User: The target is a Tubby C-terminal-like domain-containing protein from leotiomyceta.

Target sequence: MDADLRAPPSPVCLIKGHITERESVIWVRVHDRHLQDITIAGDDGEKLFSVEGPGGYSSMTLRRPLKDASGQPVFDLRRKIGWLVEDASGSKFAELCHKKFFTSQHTAIDGKILSSGELVEMRPRDAMGIINYVNIGNATIAEIAVHSNNIKKRFVRDRDISVYRVRVAQGVDLSLVILMAMIRAEMAHVWQK

Starting binder sequence: DPILYPLYFNYYFALEYMEVTLRDHRNGEYSDDEARGYLAKFAGIAAILAAKIAYEERKKAQQ

Backbone model:
């Protein structure tokens, strides 16, 4: 039984212009171990966003620029102790962290949108963190499910290293949910690199 | 394993934060004191998690 999703009480935006018109499914396909090459598409296969990074380095300090379907920049995800989200000019939008090392909720992330002070969180449903919920207050705005994970496999039939199926409520900023899915993917890549 | 998996996950994540600390120190983003503090913190966390993993592995092997 899928979780009931709902919009937050008022719109919470990381980046203006990407609010869902209805409950949607998107697919986040990670093509490399360092999150430099990601394709994000709707359930119908329409490309919605991509990450086109500068190369295949370990991405500790590398840019992971998210771009919309037209190639316009949306944000840049930076790895620190935690995660930092920047615009193209280097101004900070959001900070997110995983600080709880002595908990079974190992994929739990707390995030803050710096302009508004609004809080977002990701919490696992299960002990393995296969399904995570994205919450704003009491509203579960998205579900991020591991669809496949080929991080340790020697032979990958397509270029997908990991794939996430993401359900998103109506009235939700896709860029925010994509951010949380990228962080979820990076956490898996740390564990299995 | 719902007990061991989160322990290993968090253990490797603590090690990863030590690696991030070293990289950011080399890049001039942390002072020597800041880097030393972060390294001590995450090494301590990793040691506690390693001990918990060892305990749970022994317990599992006895079943």

Model: All structures and binding effects here are predicted rather than measured, and may be mistaken.

User: Briefly describe the binding consequence of mutating the binder's tyrosine 8 to methionine and phenylalanine 9 to glutamine.

Model: A large predicted decline, so the starting design remains the baseline. Both original residues sit in the binder's first helix and rest against target Trp191, with Phe9 also reaching target His106, Thr107 and Met187. The mutant has no reliable bound structure. Removing two rings from this largely nonpolar patch may be the cause, but neither mutation is tested alone.

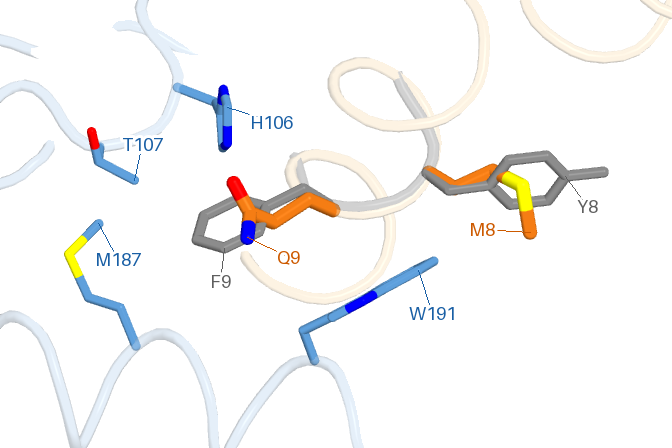
Tyrosine 8 to methionine and phenylalanine 9 to glutamine on the earlier pose, with old side chains gray, new ones orange, and target His106, Thr107, Met187 and Trp191 blue. The close-ups each come from a single predicted structure, whose polar contacts are dashed; the text follows the consensus of the predictions, so the two can differ.

User: How would binding shift if the binder took on phenylalanine 13 to methionine and valine 20 to isoleucine?

Model: It is predicted to strengthen, and both first-helix mutations enter the baseline. Met13 keeps the contacts with target His98, Phe101, Met187 and Val190, giving up Trp83. Ile20 still touches target Lys80 and adds Arg79. A flexible chain at 13 or longer reach at 20 may improve the fit, although binder Phe9 loses some packing and Tyr17 a hydrogen bond.

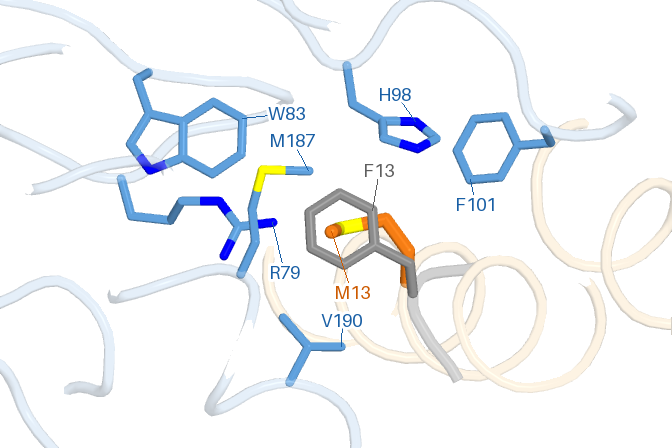
Phenylalanine 13 to methionine, among target Trp83, His98, Phe101, Met187 and Val190.

User: Is tyrosine 17 to glutamate with tyrosine 38 to histidine harmful or helpful?

Model: Very harmful, the prediction suggests, so the baseline stays. Binder Tyr17 in the first helix and Tyr38 in the second both lean on target Ile81, and Tyr17 also meets target Phe101. The mutant cannot be placed with confidence; smaller, more polar side chains probably cover these hydrophobic residues poorly.

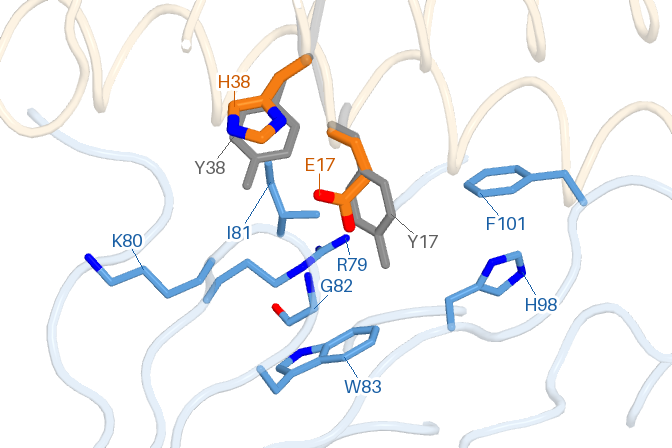
Tyrosine 17 to glutamate and tyrosine 38 to histidine, overlaid on the earlier pose near target Ile81 and Phe101.

User: Is tyrosine 5 to phenylalanine with tyrosine 17 to glutamate neutral for binding?

Model: No, it is predicted to be strongly detrimental and is dropped. Binder Tyr5, early in the first helix, lies against target His106, Met128 and Trp191. No dependable pose emerges, but phenylalanine preserves that ring, making the glutamate the likelier cause.

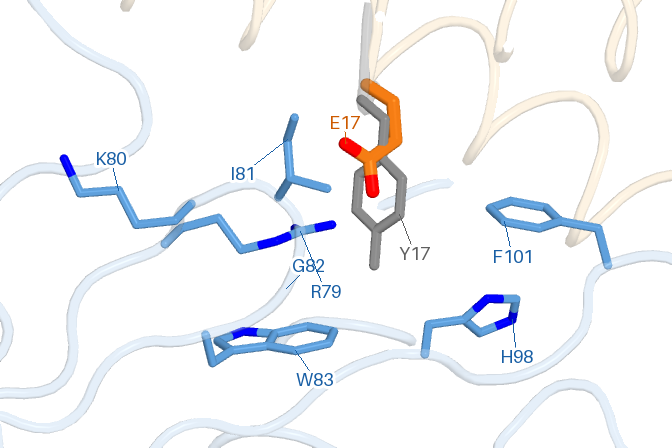
Tyrosine 17 to glutamate, overlaid on the earlier pose near target Ile81, Trp83 and Phe101.

User: Does tyrosine 17 to glutamate alone favour binding or disfavour it?

Model: It heavily disfavours predicted binding, and the baseline holds. This mutation is enough by itself to leave the binder's placement uncertain. Presumably a carboxylate, which prefers water, cannot replace a ring lying against target Ile81 and Phe101.

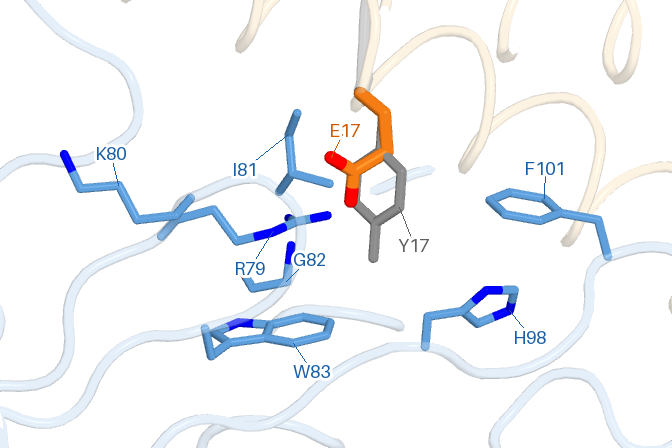
Tyrosine 17 to glutamate, overlaid on the earlier pose beside target Arg79, Ile81 and Phe101.

User: Determine whether binding rises after threonine 21 to glutamate.

Model: No, predicted binding falls sharply, so the binder keeps Thr21. This first-helix residue only grazes target Ile81, and the mutant has no trustworthy pose. A charge near that nonpolar side chain may be costly, but so faint a contact does not explain the size of the drop.

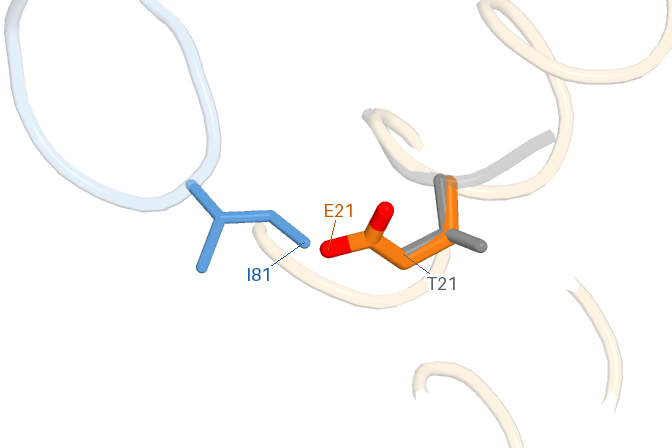
Threonine 21 to glutamate, overlaid on the earlier pose beside target Ile81.

User: Sum up the binding consequence of glutamate 16 to asparagine.

Model: A predicted improvement, giving a new baseline. In the binder's first helix, Glu16 forms a salt bridge with target Arg79 but also sits near the negative target Glu186. Asn16 hydrogen-bonds to that arginine and still touches target Val190, so it plausibly removes repulsion while preserving a polar link. Binder Asn10 also gains a hydrogen bond to the backbone of target Lys100.

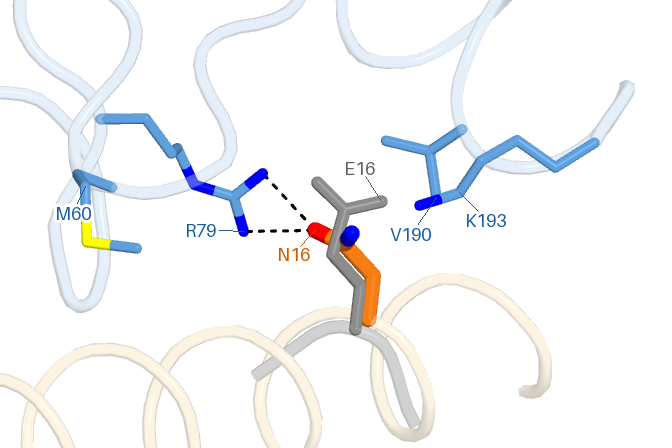
Glutamate 16 to asparagine, with target Met60, Arg79, Val190 and Lys193.

User: How would binding respond to tyrosine 38 to arginine and phenylalanine 42 to proline?

Model: It is expected to weaken greatly, and neither is kept. Both original rings extend from the second helix onto target Ile81, with Phe42 also meeting target Phe101. The mutant's position is unresolved. Proline may disrupt the helix, and arginine brings charge to a hydrophobic contact, but their effects cannot be separated.

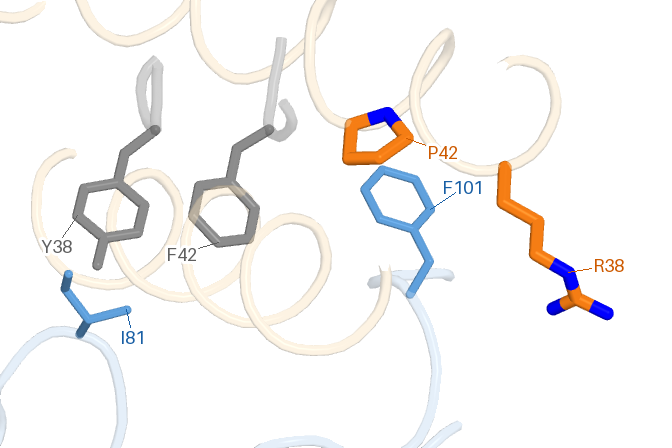
Tyrosine 38 to arginine and phenylalanine 42 to proline, with target Ile81 and Phe101.

User: Does asparagine 10 to histidine with arginine 23 to lysine help or harm?

Model: It harms predicted binding severely, leaving the baseline unchanged. Both original first-helix residues hydrogen-bond to the target's backbone: Asn10 at Lys100 and Phe101, and Arg23 at Ser59, Met60 and Arg79. His10 bonds to the backbone at target Thr103 instead, while Lys23 merely touches target Ser59. The replacements seem unable to reproduce the original bonding geometry.

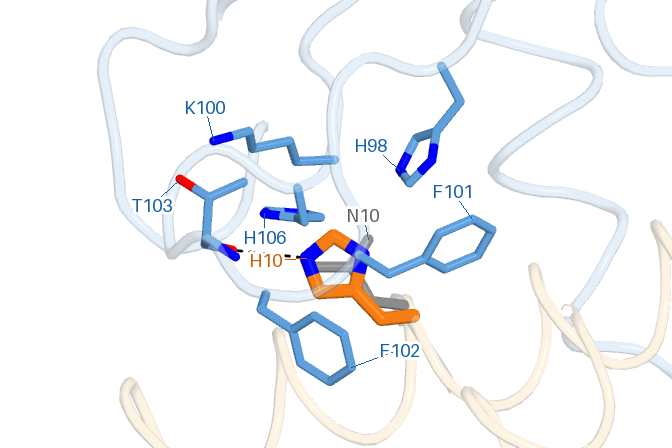
Asparagine 10 to histidine, with target His98, Lys100, Phe101, Thr103 and His106.

User: Is asparagine 10 to histidine neutral when paired with phenylalanine 42 to tyrosine?

Model: No, it is computed to be very detrimental, so neither carries forward. Binder Tyr42 retains the contacts with target Ile81 and Phe101, whereas His10 again trades the backbone bonds at target Lys100 and Phe101 for Thr103. That points toward position 10 without isolating it.

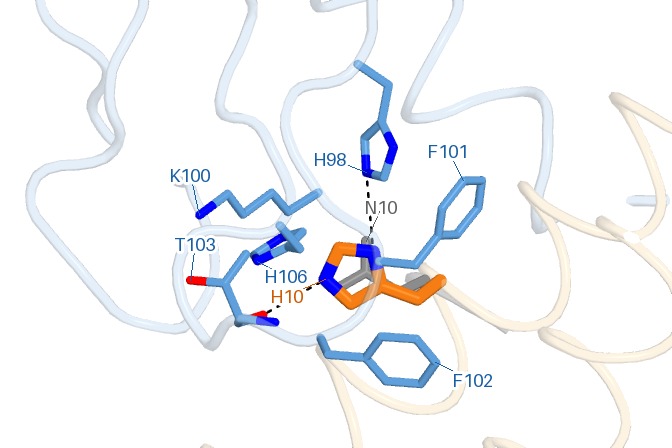
Asparagine 10 to histidine, beside target His98, Phe101, Thr103 and His106.

User: Do tyrosine 5 to proline and tyrosine 12 to lysine favour binding or disfavour it?

Model: They disfavour it in the prediction, and the baseline stands. Binder Pro5 keeps target Met128 but loses His106 and Trp191. Lys12, further along the first helix, still touches target Trp191, while binder Tyr8 no longer does. Thinner aromatic cover around that tryptophan may contribute.

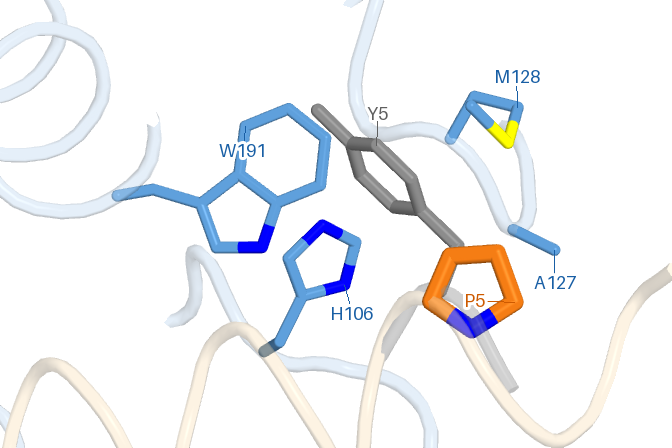
Tyrosine 5 to proline, with target His106, Ala127, Met128 and Trp191.

User: Determine whether binding rises after tyrosine 5 to isoleucine and phenylalanine 9 to threonine.

Model: No, predicted binding stays about flat, and the baseline is retained. Binder Ile5 holds target His106 and Met128 but loses Trp191, and Thr9 keeps only target His106. New contacts from binder Pro2 to target Met128 and binder Pro6 to target Ala127 may compensate. Rings at 5 and 9 thus appear replaceable, at least in this pairing.

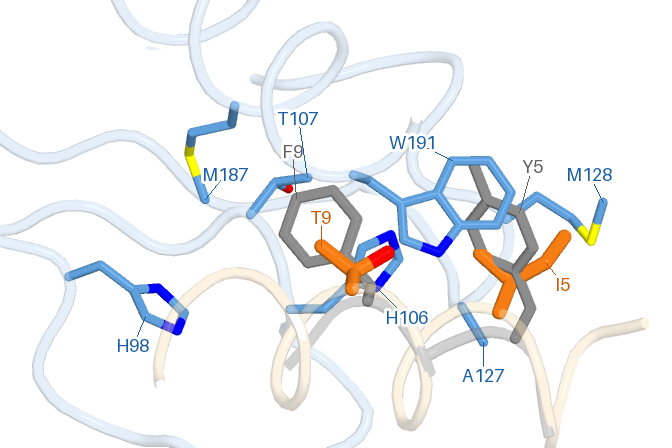
Tyrosine 5 to isoleucine and phenylalanine 9 to threonine, with target His106, Met128, Met187 and Trp191.

User: In brief, what follows from glutamate 19 to arginine and isoleucine 45 to valine?

Model: A steep decline in predicted binding, so both are discarded. In the baseline, first-helix Glu19 has no consistent partner, while second-helix Ile45 sits against target Phe101 and Phe102. The mutant docks differently, with Arg19 just brushing target Gln192 and Val45 target Lys80. Lost hydrophobic packing may matter, though the rearrangement obscures the cause.

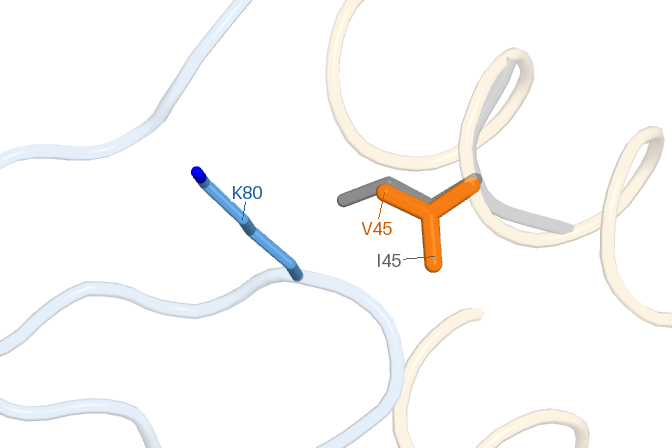
Isoleucine 45 to valine near target Lys80, with the old binder laid onto the new pose.

User: How would binding shift with asparagine 10 to tyrosine?

Model: It is predicted to weaken drastically, so Asn10 stays. Tyr10 touches more of the target loop, including Phe102 and Thr103, yet loses the hydrogen bonds to target His98 and the Phe101 backbone. Binder Pro6 also leaves target Ser104 and His106. Histidine forfeits the same Phe101 bond, suggesting that this site suits a compact amide better than a ring.

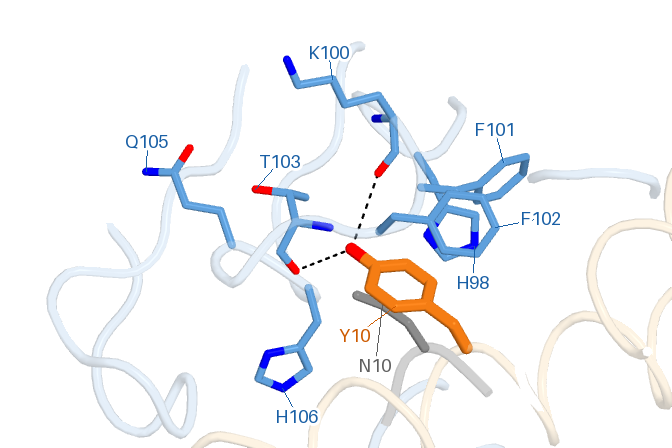
Asparagine 10 to tyrosine, with target His98, Phe101, Phe102, Thr103 and His106.

User: Is alanine 14 to leucine with arginine 23 to methionine harmful or helpful?

Model: Very harmful, as modelled, and the baseline is unchanged. Met23 touches target Ser59 and Leu62 but cannot donate arginine's hydrogen bonds. First-helix Leu14 meets target Phe101 as alanine does, while binder Phe42 loses that contact. Missing bonds, crowding or both could be responsible.

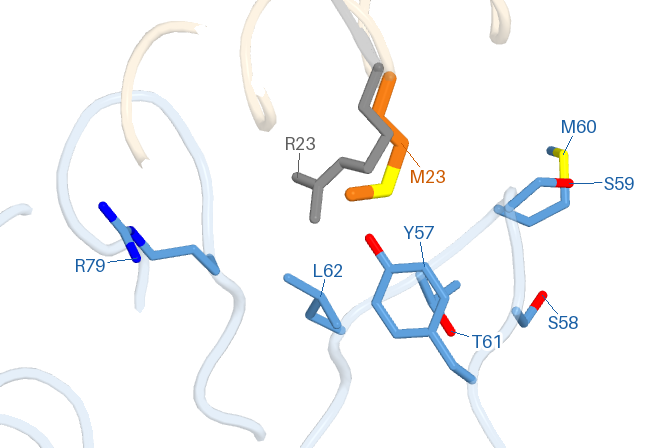
Arginine 23 to methionine, with target Ser59, Met60, Thr61, Leu62 and Arg79.

User: Is tyrosine 17 to glutamate with isoleucine 45 to glutamate a neutral change?

Model: No, it is predicted to be detrimental and is set aside. The binder adopts another pose, where Glu17 forms a salt bridge with target Arg79 but lies near the like-charged target Glu186. Glu45 touches target Ile81 in place of Phe101 and Phe102. The salt bridge apparently cannot offset the repulsion and lost packing.

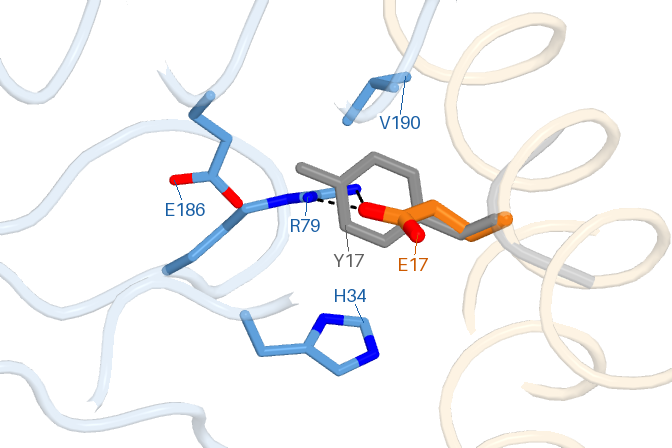
Tyrosine 17 to glutamate near target Arg79, Glu186 and Val190, with the old binder laid onto the new pose.

User: Do phenylalanine 42 to tryptophan and isoleucine 48 to threonine favour binding or disfavour it?

Model: They favour predicted binding, and both second-helix mutations join the baseline. The pose shifts: Trp42 keeps target Phe101 and exchanges Ile81 for Arg79, while Thr48 retains the contact with target Phe102. Binder Leu7 now reaches target Phe102, and binder Met13 target Trp191, although a few other contacts go. A broad indole ring may suit the arginine's positive charge, but neither mutation can be credited alone.

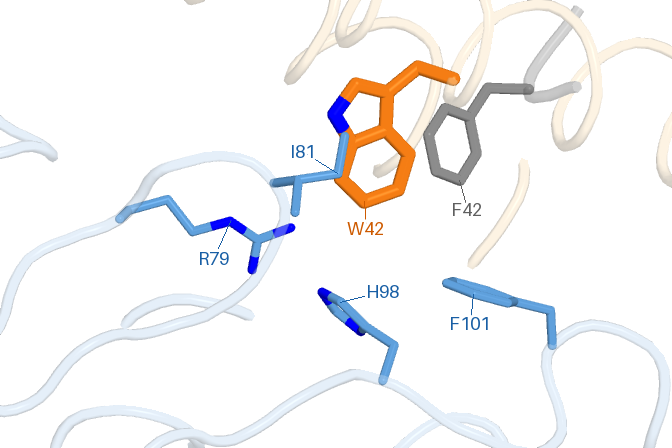
Phenylalanine 42 to tryptophan, with target Arg79, Ile81, His98 and Phe101.

User: Determine whether binding rises on this baseline after tyrosine 5 to phenylalanine and tyrosine 17 to glutamate.

Model: No, computed binding falls a long way, and both tyrosines stay. Binder Tyr17 now rests on target Arg79 and Val190 and hydrogen-bonds to target Glu186. The mutant sits differently, with Glu17 paired to target Arg33 yet close to the negative Glu186. Phe5 leaves the target's Trp191 patch for its His98 to Phe101 stretch. Given its effect alone, the glutamate is the likelier cause.

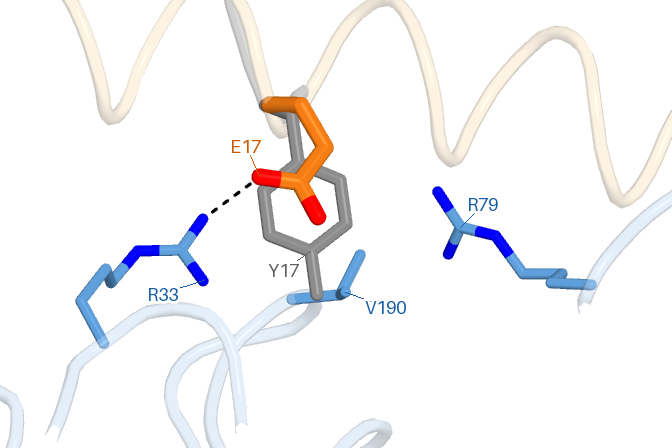
Tyrosine 17 to glutamate near target Arg33, Arg79 and Val190, with the old binder laid onto the new pose.

User: Which design is best overall?

Model: The one combining phenylalanine 13 to methionine, glutamate 16 to asparagine, valine 20 to isoleucine, phenylalanine 42 to tryptophan and isoleucine 48 to threonine. It is predicted to bind far better than the start, with a confidently modelled interface.

Final binder sequence: DPILYPLYFNYYMALNYMEITLRDHRNGEYSDDEARGYLAKWAGIAATLAAKIAYEERKKAQQ

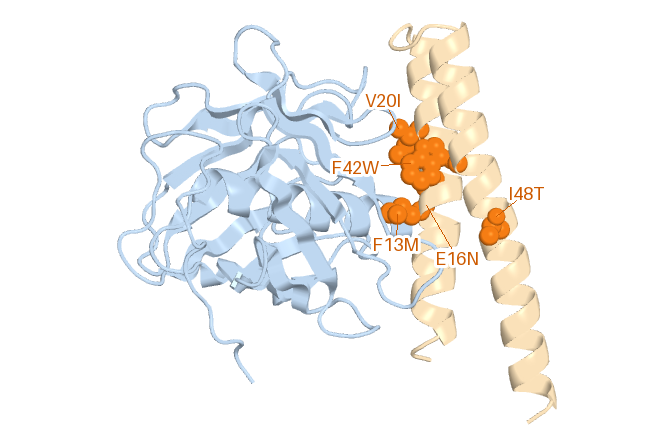
The whole final complex, with the target pale blue, the binder pale orange and side chains that differ from the start as orange spheres.

User: What does this target want from a binder?

Model: The predictions favour nonpolar cover over two patches. Binder Tyr5, Phe9, Tyr12 and Met13 surround target Trp191 and its neighbours, though isoleucine at 5 with threonine at 9 is tolerated. Binder Leu7, Trp42, Ile45, Thr48 and Leu49 cover target Phe101 and Phe102. The favoured pairings are flexible methionine at 13 with isoleucine at 20, and a large aromatic at 42 with threonine at 48.

They also favour a compact amide at binder position 10 to bond with the target's Phe101 backbone, a neutral polar residue at 16, and tyrosine at 17. Binder Arg23 seems worth keeping, although it is never mutated alone and its backbone bonds are absent from the final pose.

The predictions argue most directly against glutamate at 17 or 21 and tyrosine at 10. Paired mutations add caution about histidine at 10, proline at 5 or 42, removing the rings at 8 and 9 together, and replacing binder Tyr38 or Ile45.